The starting design was a 63-residue minibinder directed at a YkgJ family cysteine cluster protein from Thermoprotei. It met the target through two helices and a long C-terminal loop. All structures described here were computed, and every gain or loss of binding is a prediction, not a measurement.

Target sequence: MRYFTWKRDYCTKCGKCCLETEMILLRSDIERIKSLGYDESFFVREIYGYKVLKNANGHCVFYNPLTKKCRIYPARPIGCRLYPIIYDEERGVTVDSYCPLANTVTKDELRRASRIIDKIVDELSRS

Starting design: GYDFSKMSKEEFRAEMRRLRDRMMAGELSLAERRSLKDAAFKYMFKNYKLIVLFGNPLSAVAN

Predicted complex (target, then binder):
Amino acid sequence: MRYFTWKRDYCTKCGKCCLETEMILLRSDIERIKSLGYDESFFVREIYGYKVLKNANGHCVFYNPLTKKCRIYPARPIGCRLYPIIYDEERGVTVDSYCPLANTVTKDELRRASRIIDKIVDELSRS
Amino acid sequence: GYDFSKMSKEEFRAEMRRLRDRMMAGELSLAERRSLKDAAFKYMFKNYKLIVLFGNPLSAVAN
């Protein structure tokens, strides 16, 4: 699966989305990270039926706040790869204004991400 | 702690915007942030079919 990396240079100086974030993990995200050698208990928190990235000391367990680097950057969850493009059940595919780069998201990026998100949302909605 | 259970979705989203502003201002302790996250996920689990949301669900509902 191709991932969006258009914000890499800025994001290594920012890191906001890795602080106090509860990124929802797909089963495929969990399996991919486990294949790197990590135990599920290290990085998965279950909360009210959701599986989310675990935080330690105010940030994602894979994020180093001193270097501002993610230890698993090539294997990041799909939500981290698409951020700041998100899905909101009431608004559909949208952009999270919390991200300082929200206003740089282009129409083409939204279109490409929408196709990915729509497929995932359809699969999650079939429960 | 936090309890959003009596709020409408509109009230919940407005409150999450306010609490995000407080968090960004450094006004919430680590324990308060944990309580906030727990209460917000509890609300979303009961009131949304599929929350949010690739990205940060708590930020998304406050967006």

From the binder's first helix, Arg13 formed salt bridges with target Asp88 and Glu90, and Met24 lay against target Tyr98. The second helix faced the target's acidic Glu20 and Glu22 and its aromatic Tyr48 and Tyr50. In the loop, binder Phe54 sat among nonpolar target residues including Ile78, Leu82 and Ile120, while binder Ser59 hydrogen-bonded to target Asp96. Each variant was made from, and compared with, the best design so far, called the incumbent.

## Variant 1: Ile51Pro

The replacement Ile51Pro, in the binder's loop, was predicted to be beneficial. Both side chains rested against target Tyr50, so the local contacts do not explain the gain. Proline restricts the backbone and may have held the loop in a shape suited to the target. This variant became the incumbent.

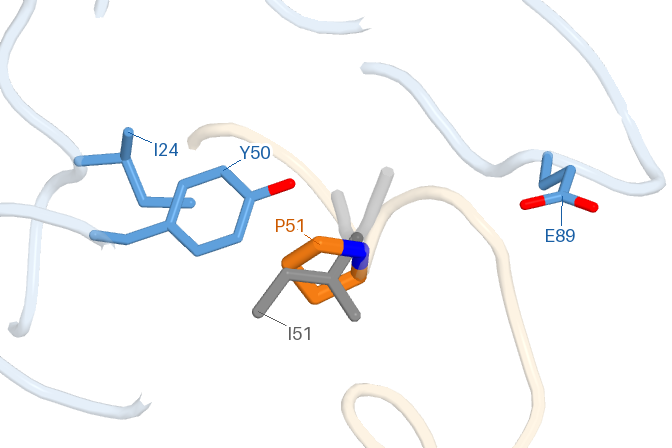
Ile51Pro with target Ile24, Tyr50 and Glu89; in the close-ups the old side chain is gray, the new one orange and the target's residues blue. Dashes in these pictures mark polar contacts in a single prediction; the discussion ignores those that don't recur across predictions.

## Variant 2: Gly55Asp

The loop replacement Gly55Asp was strongly disfavored by the calculation. Glycine had only grazed target Tyr83, Ile86 and Asp96, and with aspartate the binder could not be placed reliably. The site may have little room for a side chain, particularly one bringing negative charge near target Asp96.

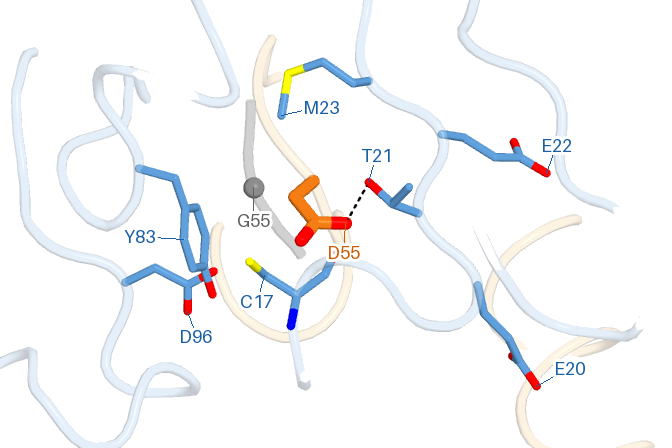
Gly55Asp with target Cys17, Glu20 to Met23, Tyr83 and Asp96.

## Variant 3: Arg34Tyr, Lys49Arg and Asn56Ser

Combining Arg34Tyr in the second helix with Lys49Arg and Asn56Ser in the loop was expected to give a weaker binder. Tyrosine gave up the salt bridge from binder Arg34 to target Glu20, and serine lost the backbone hydrogen bond from binder Asn56 to target Asp96. Binder Arg49 kept a backbone bond to target Glu89 but no longer lay against target Ser125. The decline could not be assigned to any one replacement.

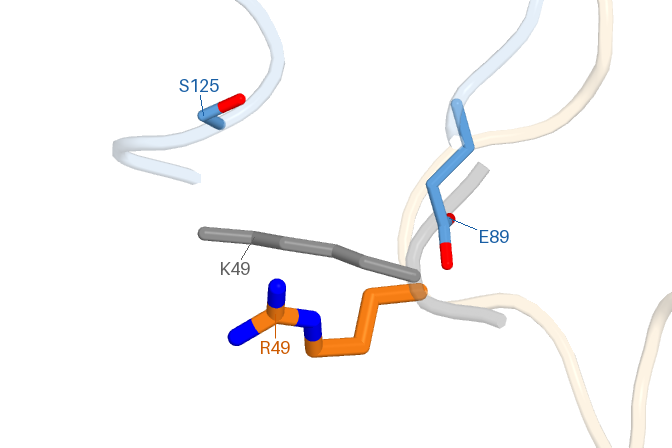
Lys49Arg with target Glu89 and Ser125.

## Variant 4: Asn63Gln

At the binder's C-terminus, Asn63Gln was predicted to be neutral. The longer amide still leaned on target Arg91 but lacked the hydrogen bonds asparagine had made to that residue and to the backbone of target Val95. Those bonds apparently contributed little, or were offset by new packing from binder Phe41. The incumbent was retained.

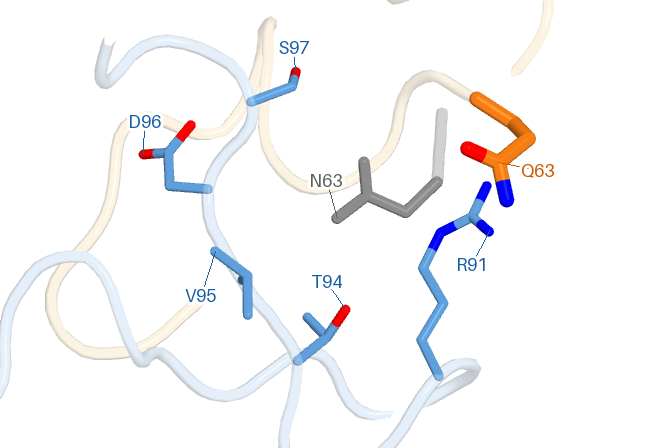
Asn63Gln with target Arg91 and Thr94 to Ser97.

## Variant 5: Ser59Pro

The predicted effect of Ser59Pro, in the loop, was strongly negative. Serine had hydrogen-bonded to target Asp96, bonded through its backbone to target Ser97 and touched target Tyr98. The variant yielded no dependable pose. Proline has neither a hydroxyl nor a backbone NH, so it probably could not maintain this polar attachment.

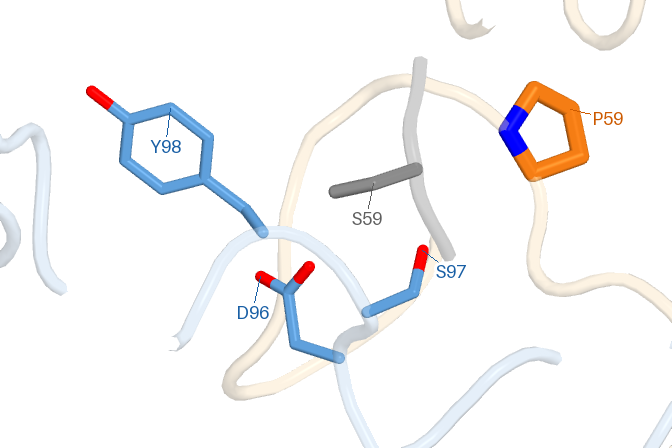
Ser59Pro, laid onto the earlier design's pose, with target Asp96, Ser97 and Tyr98.

## Variant 6: Phe41Tyr, Lys49Tyr and Ser59Phe

With Phe41Tyr in the second helix and Lys49Tyr and Ser59Phe in the loop, the design was predicted to bind much more weakly. Binder Tyr41 added a hydrogen bond to target Glu22, and binder Tyr49 added one to the backbone of target Leu124. Binder Phe59 stayed against target Tyr98 but lost serine's bonds to target Asp96 and Ser97. That loss is a plausible cause, given Ser59Pro, although this variant did not isolate it.

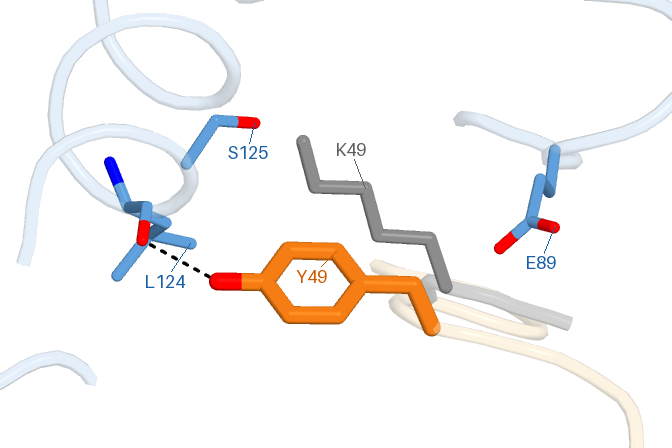
Lys49Tyr with target Glu89, Leu124 and Ser125.

## Variant 7: Ala62Glu

Ala62Glu, near the end of the loop, was predicted to be deleterious. Like alanine, glutamate hardly reached target Arg91, so the added charge found no salt bridge. Neighboring binder Asn63 also stopped packing against that arginine, which may account for part of the decline.

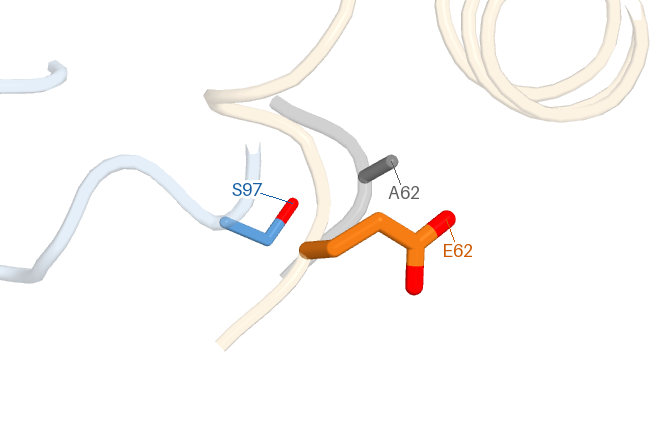
Ala62Glu with target Ser97.

## Variant 8: Phe45His

Phe45His, in the second helix, was favored by the calculation. Phenylalanine had spanned target Ile47, Tyr48 and Tyr50, whereas the smaller, more polar histidine touched only target Tyr48. However, binder Phe41, one helical turn away, gained packing against target Ile24, Ile47 and Tyr48. The smaller ring may have let its neighbor settle onto this patch. The variant became the incumbent.

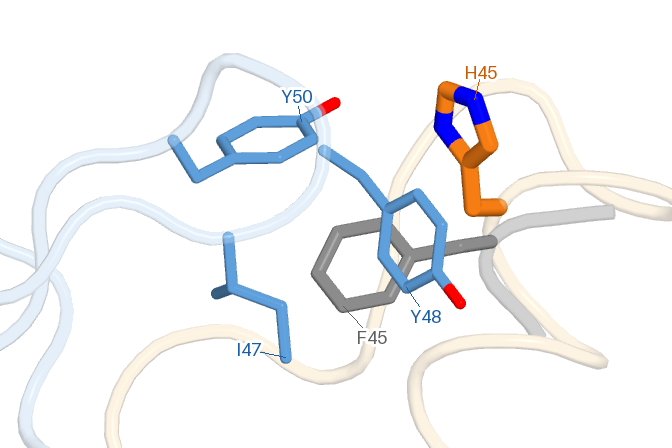
Phe45His with target Ile47, Tyr48 and Tyr50.

## Variant 9: Gly55Ala

The loop variant Gly55Ala was expected to be a weaker binder. The new methyl group met target Ile86, which glycine had only brushed, while binder Lys37 lost its hydrogen bond to the backbone of target Glu20. Together with Gly55Asp, this suggests that the position needs glycine's small size or backbone freedom, since even an uncharged side chain carried a predicted cost.

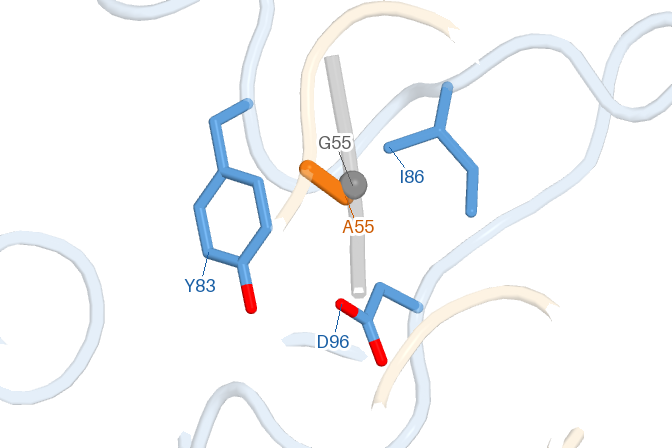
Gly55Ala with target Tyr83, Ile86 and Asp96.

## Variant 10: Tyr48Ser

In the binder's loop, Tyr48Ser was predicted to be highly deleterious. The tyrosine had lain across target Glu89 and Glu90 and hydrogen-bonded to the latter. Serine bonded to target Glu89 instead but provided none of the packing. A hydroxyl alone therefore seemed insufficient without the ring that covered these glutamates.

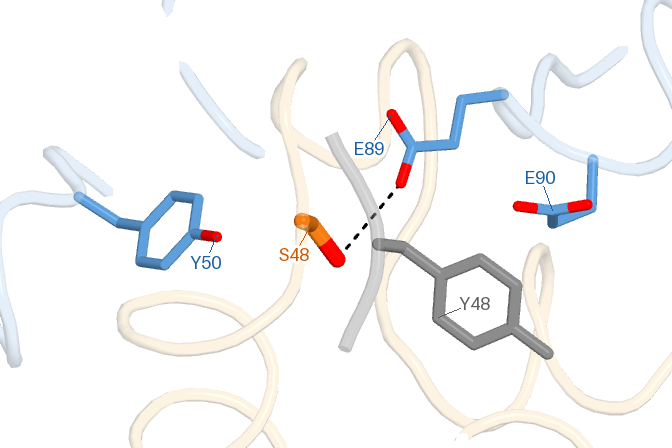
Binder Tyr48Ser with target Tyr50, Glu89 and Glu90.

## Variant 11: Asn56His

The predicted effect of the loop replacement Asn56His was positive. Histidine preserved the backbone hydrogen bond to target Asp96, added one to the backbone of target Leu19, and packed against target Cys17, Glu20 and Tyr98. Its ring offers both a flat surface and polar nitrogens, which probably suited this mixed site. The variant took over as incumbent, carrying binder Pro51 and His45 with it.

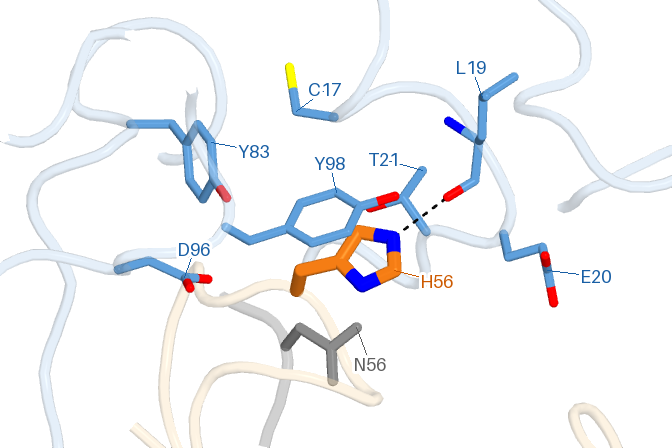
Asn56His with target Cys17, Leu19 to Thr21, Tyr83, Asp96 and Tyr98.

## Variant 12: Arg34Glu

Arg34Glu, in the second helix, was predicted to bind far more weakly. In the incumbent, this arginine only skimmed target Gly58. Glutamate formed a salt bridge with target Arg45 but also brought like charge close to target Glu20, and binder Lys37 lost its bond to the backbone of that residue. Repulsion may have contributed in this background, although the contacts do not establish the cause.

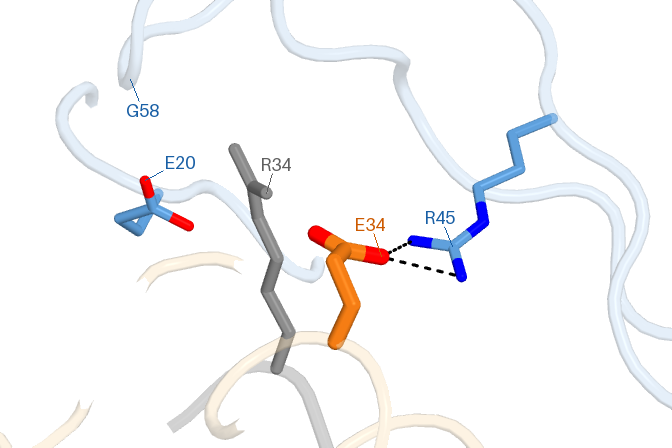
Arg34Glu with target Glu20, Arg45 and Gly58.

## Variant 13: Met23Ala, Arg34Glu and Asn63Ile

The variant combining Met23Ala in the first helix, Arg34Glu in the second and Asn63Ile at the C-terminus was predicted to bind more tightly. Binder position 23 made no lasting target contact before or after, and binder Glu34 again lay near target Glu20. Binder Ile63 exchanged hydrogen bonds to target Arg91, Val95 and Ser97 for packing against target Arg91 and Asp96.

Because Arg34Glu alone had been strongly disfavored, its effect evidently depended on the accompanying replacements, whose contributions were not separated. All three passed into the new incumbent.

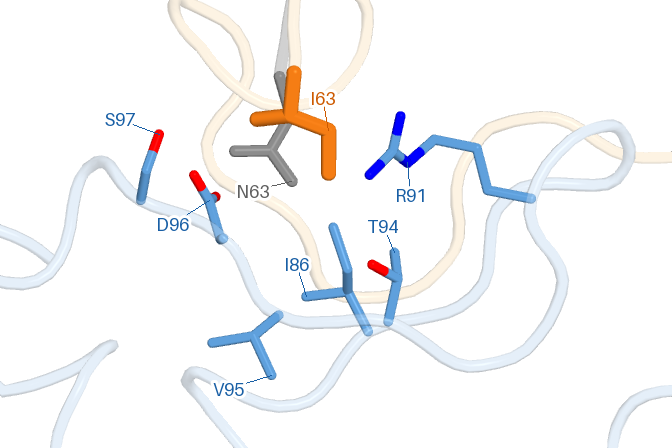
Asn63Ile with target Ile86, Arg91 and Thr94 to Ser97.

## Variant 14: Pro51Ala

The calculation heavily disfavored Pro51Ala in the loop. Proline had nestled against target Ile24 and Tyr50, and alanine traded this for backbone hydrogen bonding to target Glu89. Farther along, binder Phe54 lost contact with target Leu82, and binder His56 with target Cys17. Since proline had also outperformed isoleucine, its ring probably helped position the loop as well as supplying nonpolar contact.

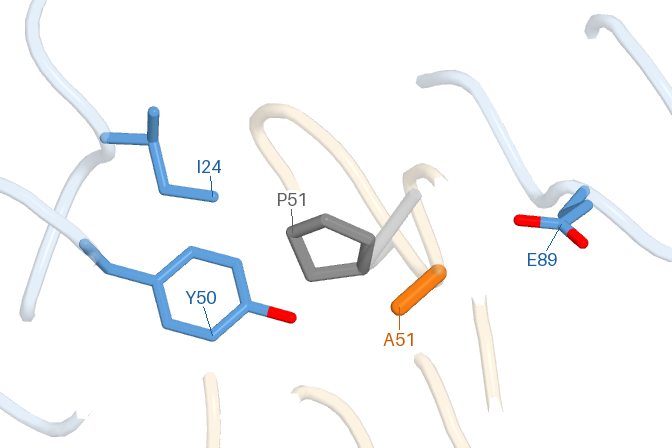
Pro51Ala with target Ile24, Tyr50 and Glu89.

## Variant 15: Leu53Phe, Leu58Gln and Ser59Glu

Together, the loop replacements Leu53Phe, Leu58Gln and Ser59Glu were expected to give a much weaker binder. Binder Leu53 had paired backbones with target Tyr87 and packed against it and target Leu124, while binder Leu58 had scarcely met the target. The variant had no trustworthy pose. Crowding by phenylalanine, or glutamate facing target Asp96 in place of serine's hydrogen bond, could each have been responsible.

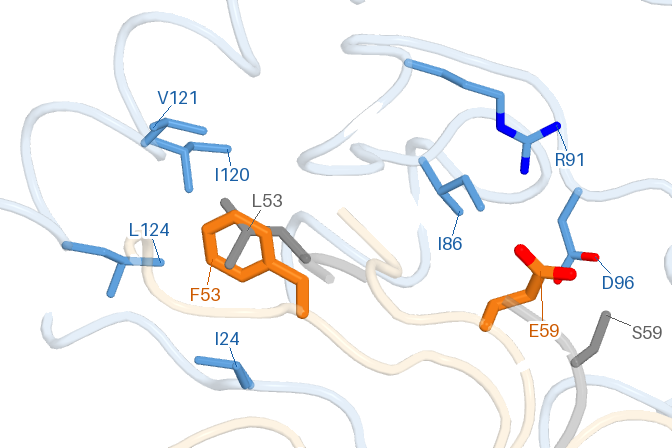
Leu53Phe and Ser59Glu with target Ile24, Ile86, Arg91, Asp96, Ile120, Val121 and Leu124.

## Variant 16: Lys42Glu

Lys42Glu, in the second helix, left predicted binding essentially unchanged. Both residues rested on target Tyr48, suggesting that the contact relied on the aliphatic part of the side chain more than on its charge. The incumbent kept its lysine.

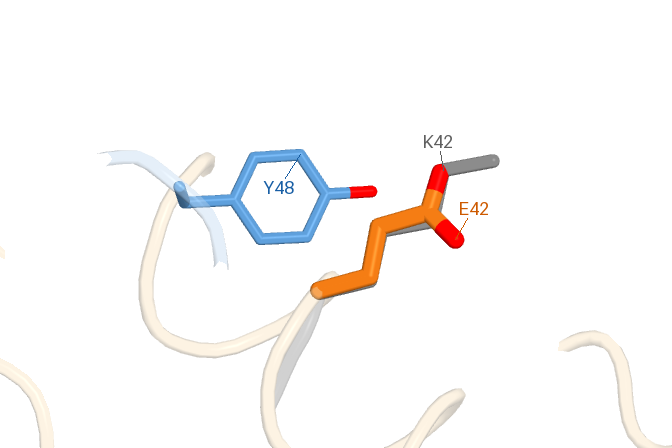
Lys42Glu with target Tyr48.

## Variant 17: His56Asn

The predicted effect of His56Asn, which restored the original loop residue, was markedly negative. Asparagine made only glancing contact with target Glu20 and Asp96. Histidine's packing against target Cys17 and Tyr98 disappeared, as did the hydrogen bonds to target Leu19 and Asp96. The preference for histidine thus held in a second background.

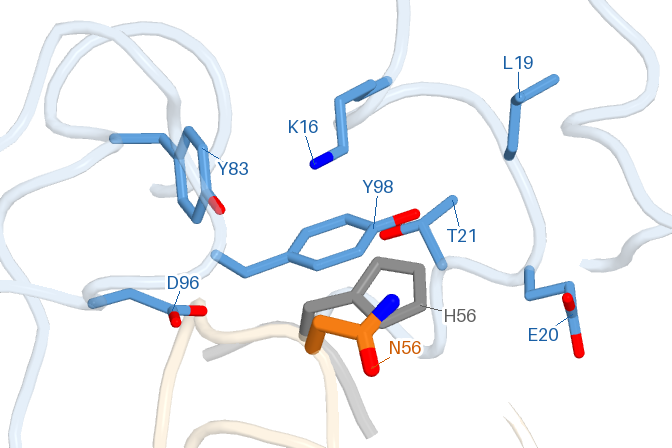
His56Asn with target Lys16, Leu19 to Thr21, Tyr83, Asp96 and Tyr98.

## Variant 18: Ile63Leu

The C-terminal replacement Ile63Leu was predicted to be neutral. Leucine covered target Arg91 and Asp96 as isoleucine had, and an added backbone hydrogen bond to the arginine brought no evident benefit. The position seemed tolerant of either branching pattern, and isoleucine was retained.

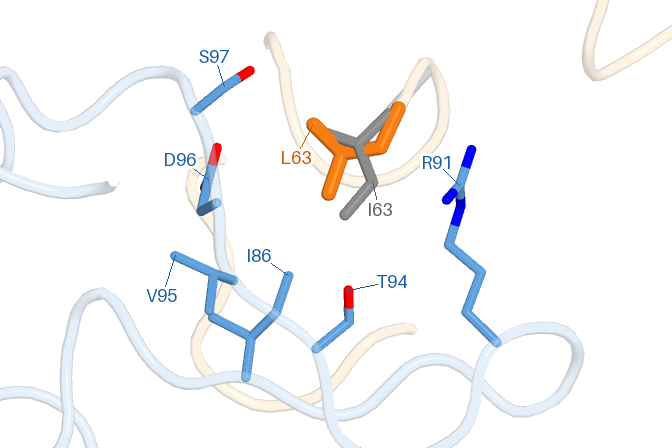
Ile63Leu with target Ile86, Arg91 and Thr94 to Ser97.

## The resulting design and what the target favors

The best design was variant 13, which carried Met23Ala, Arg34Glu, Phe45His, Ile51Pro, Asn56His and Asn63Ile. It was predicted to bind far more tightly than the starting design, and its interface was modelled with confidence.

Final design: GYDFSKMSKEEFRAEMRRLRDRAMAGELSLAERESLKDAAFKYMHKNYKLPVLFGHPLSAVAI

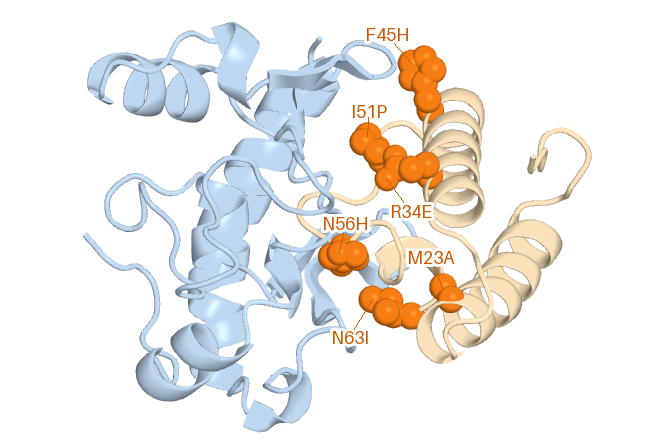
The whole final complex, with the target pale blue, the binder pale orange and side chains that differ from the start as orange spheres.

The predictions favor a binder whose loop carries most of the interface. They support tyrosine at binder position 48 to cover target Glu89 and Glu90, proline at 51 against target Ile24 and Tyr50, and glycine at 55. Histidine is favored at 56, reaching target Cys17, Leu19 and Tyr98, as is serine at 59, bonded to target Asp96. Binder Leu50, Leu53 and Phe54 supply nonpolar contact with the target's helices, although none was varied alone.

On the binder's helices, the calculations favor histidine at 45, beside Phe41 on the patch around target Tyr48. Binder Arg13 keeps its modelled salt bridges to target Asp88 and Glu90, though it was never replaced. Binder positions 42 and 63 appear more permissive.

The predictions argue against shrinking binder residues 48, 51 or 56, adding a side chain at 55, replacing Ser59, or placing glutamate at 62. Glutamate at binder position 34, near target Glu20, was tolerated only alongside Ala23 and Ile63. Extra hydrogen bonds were not expected to improve binding when they came at the expense of the loop's shape or packing.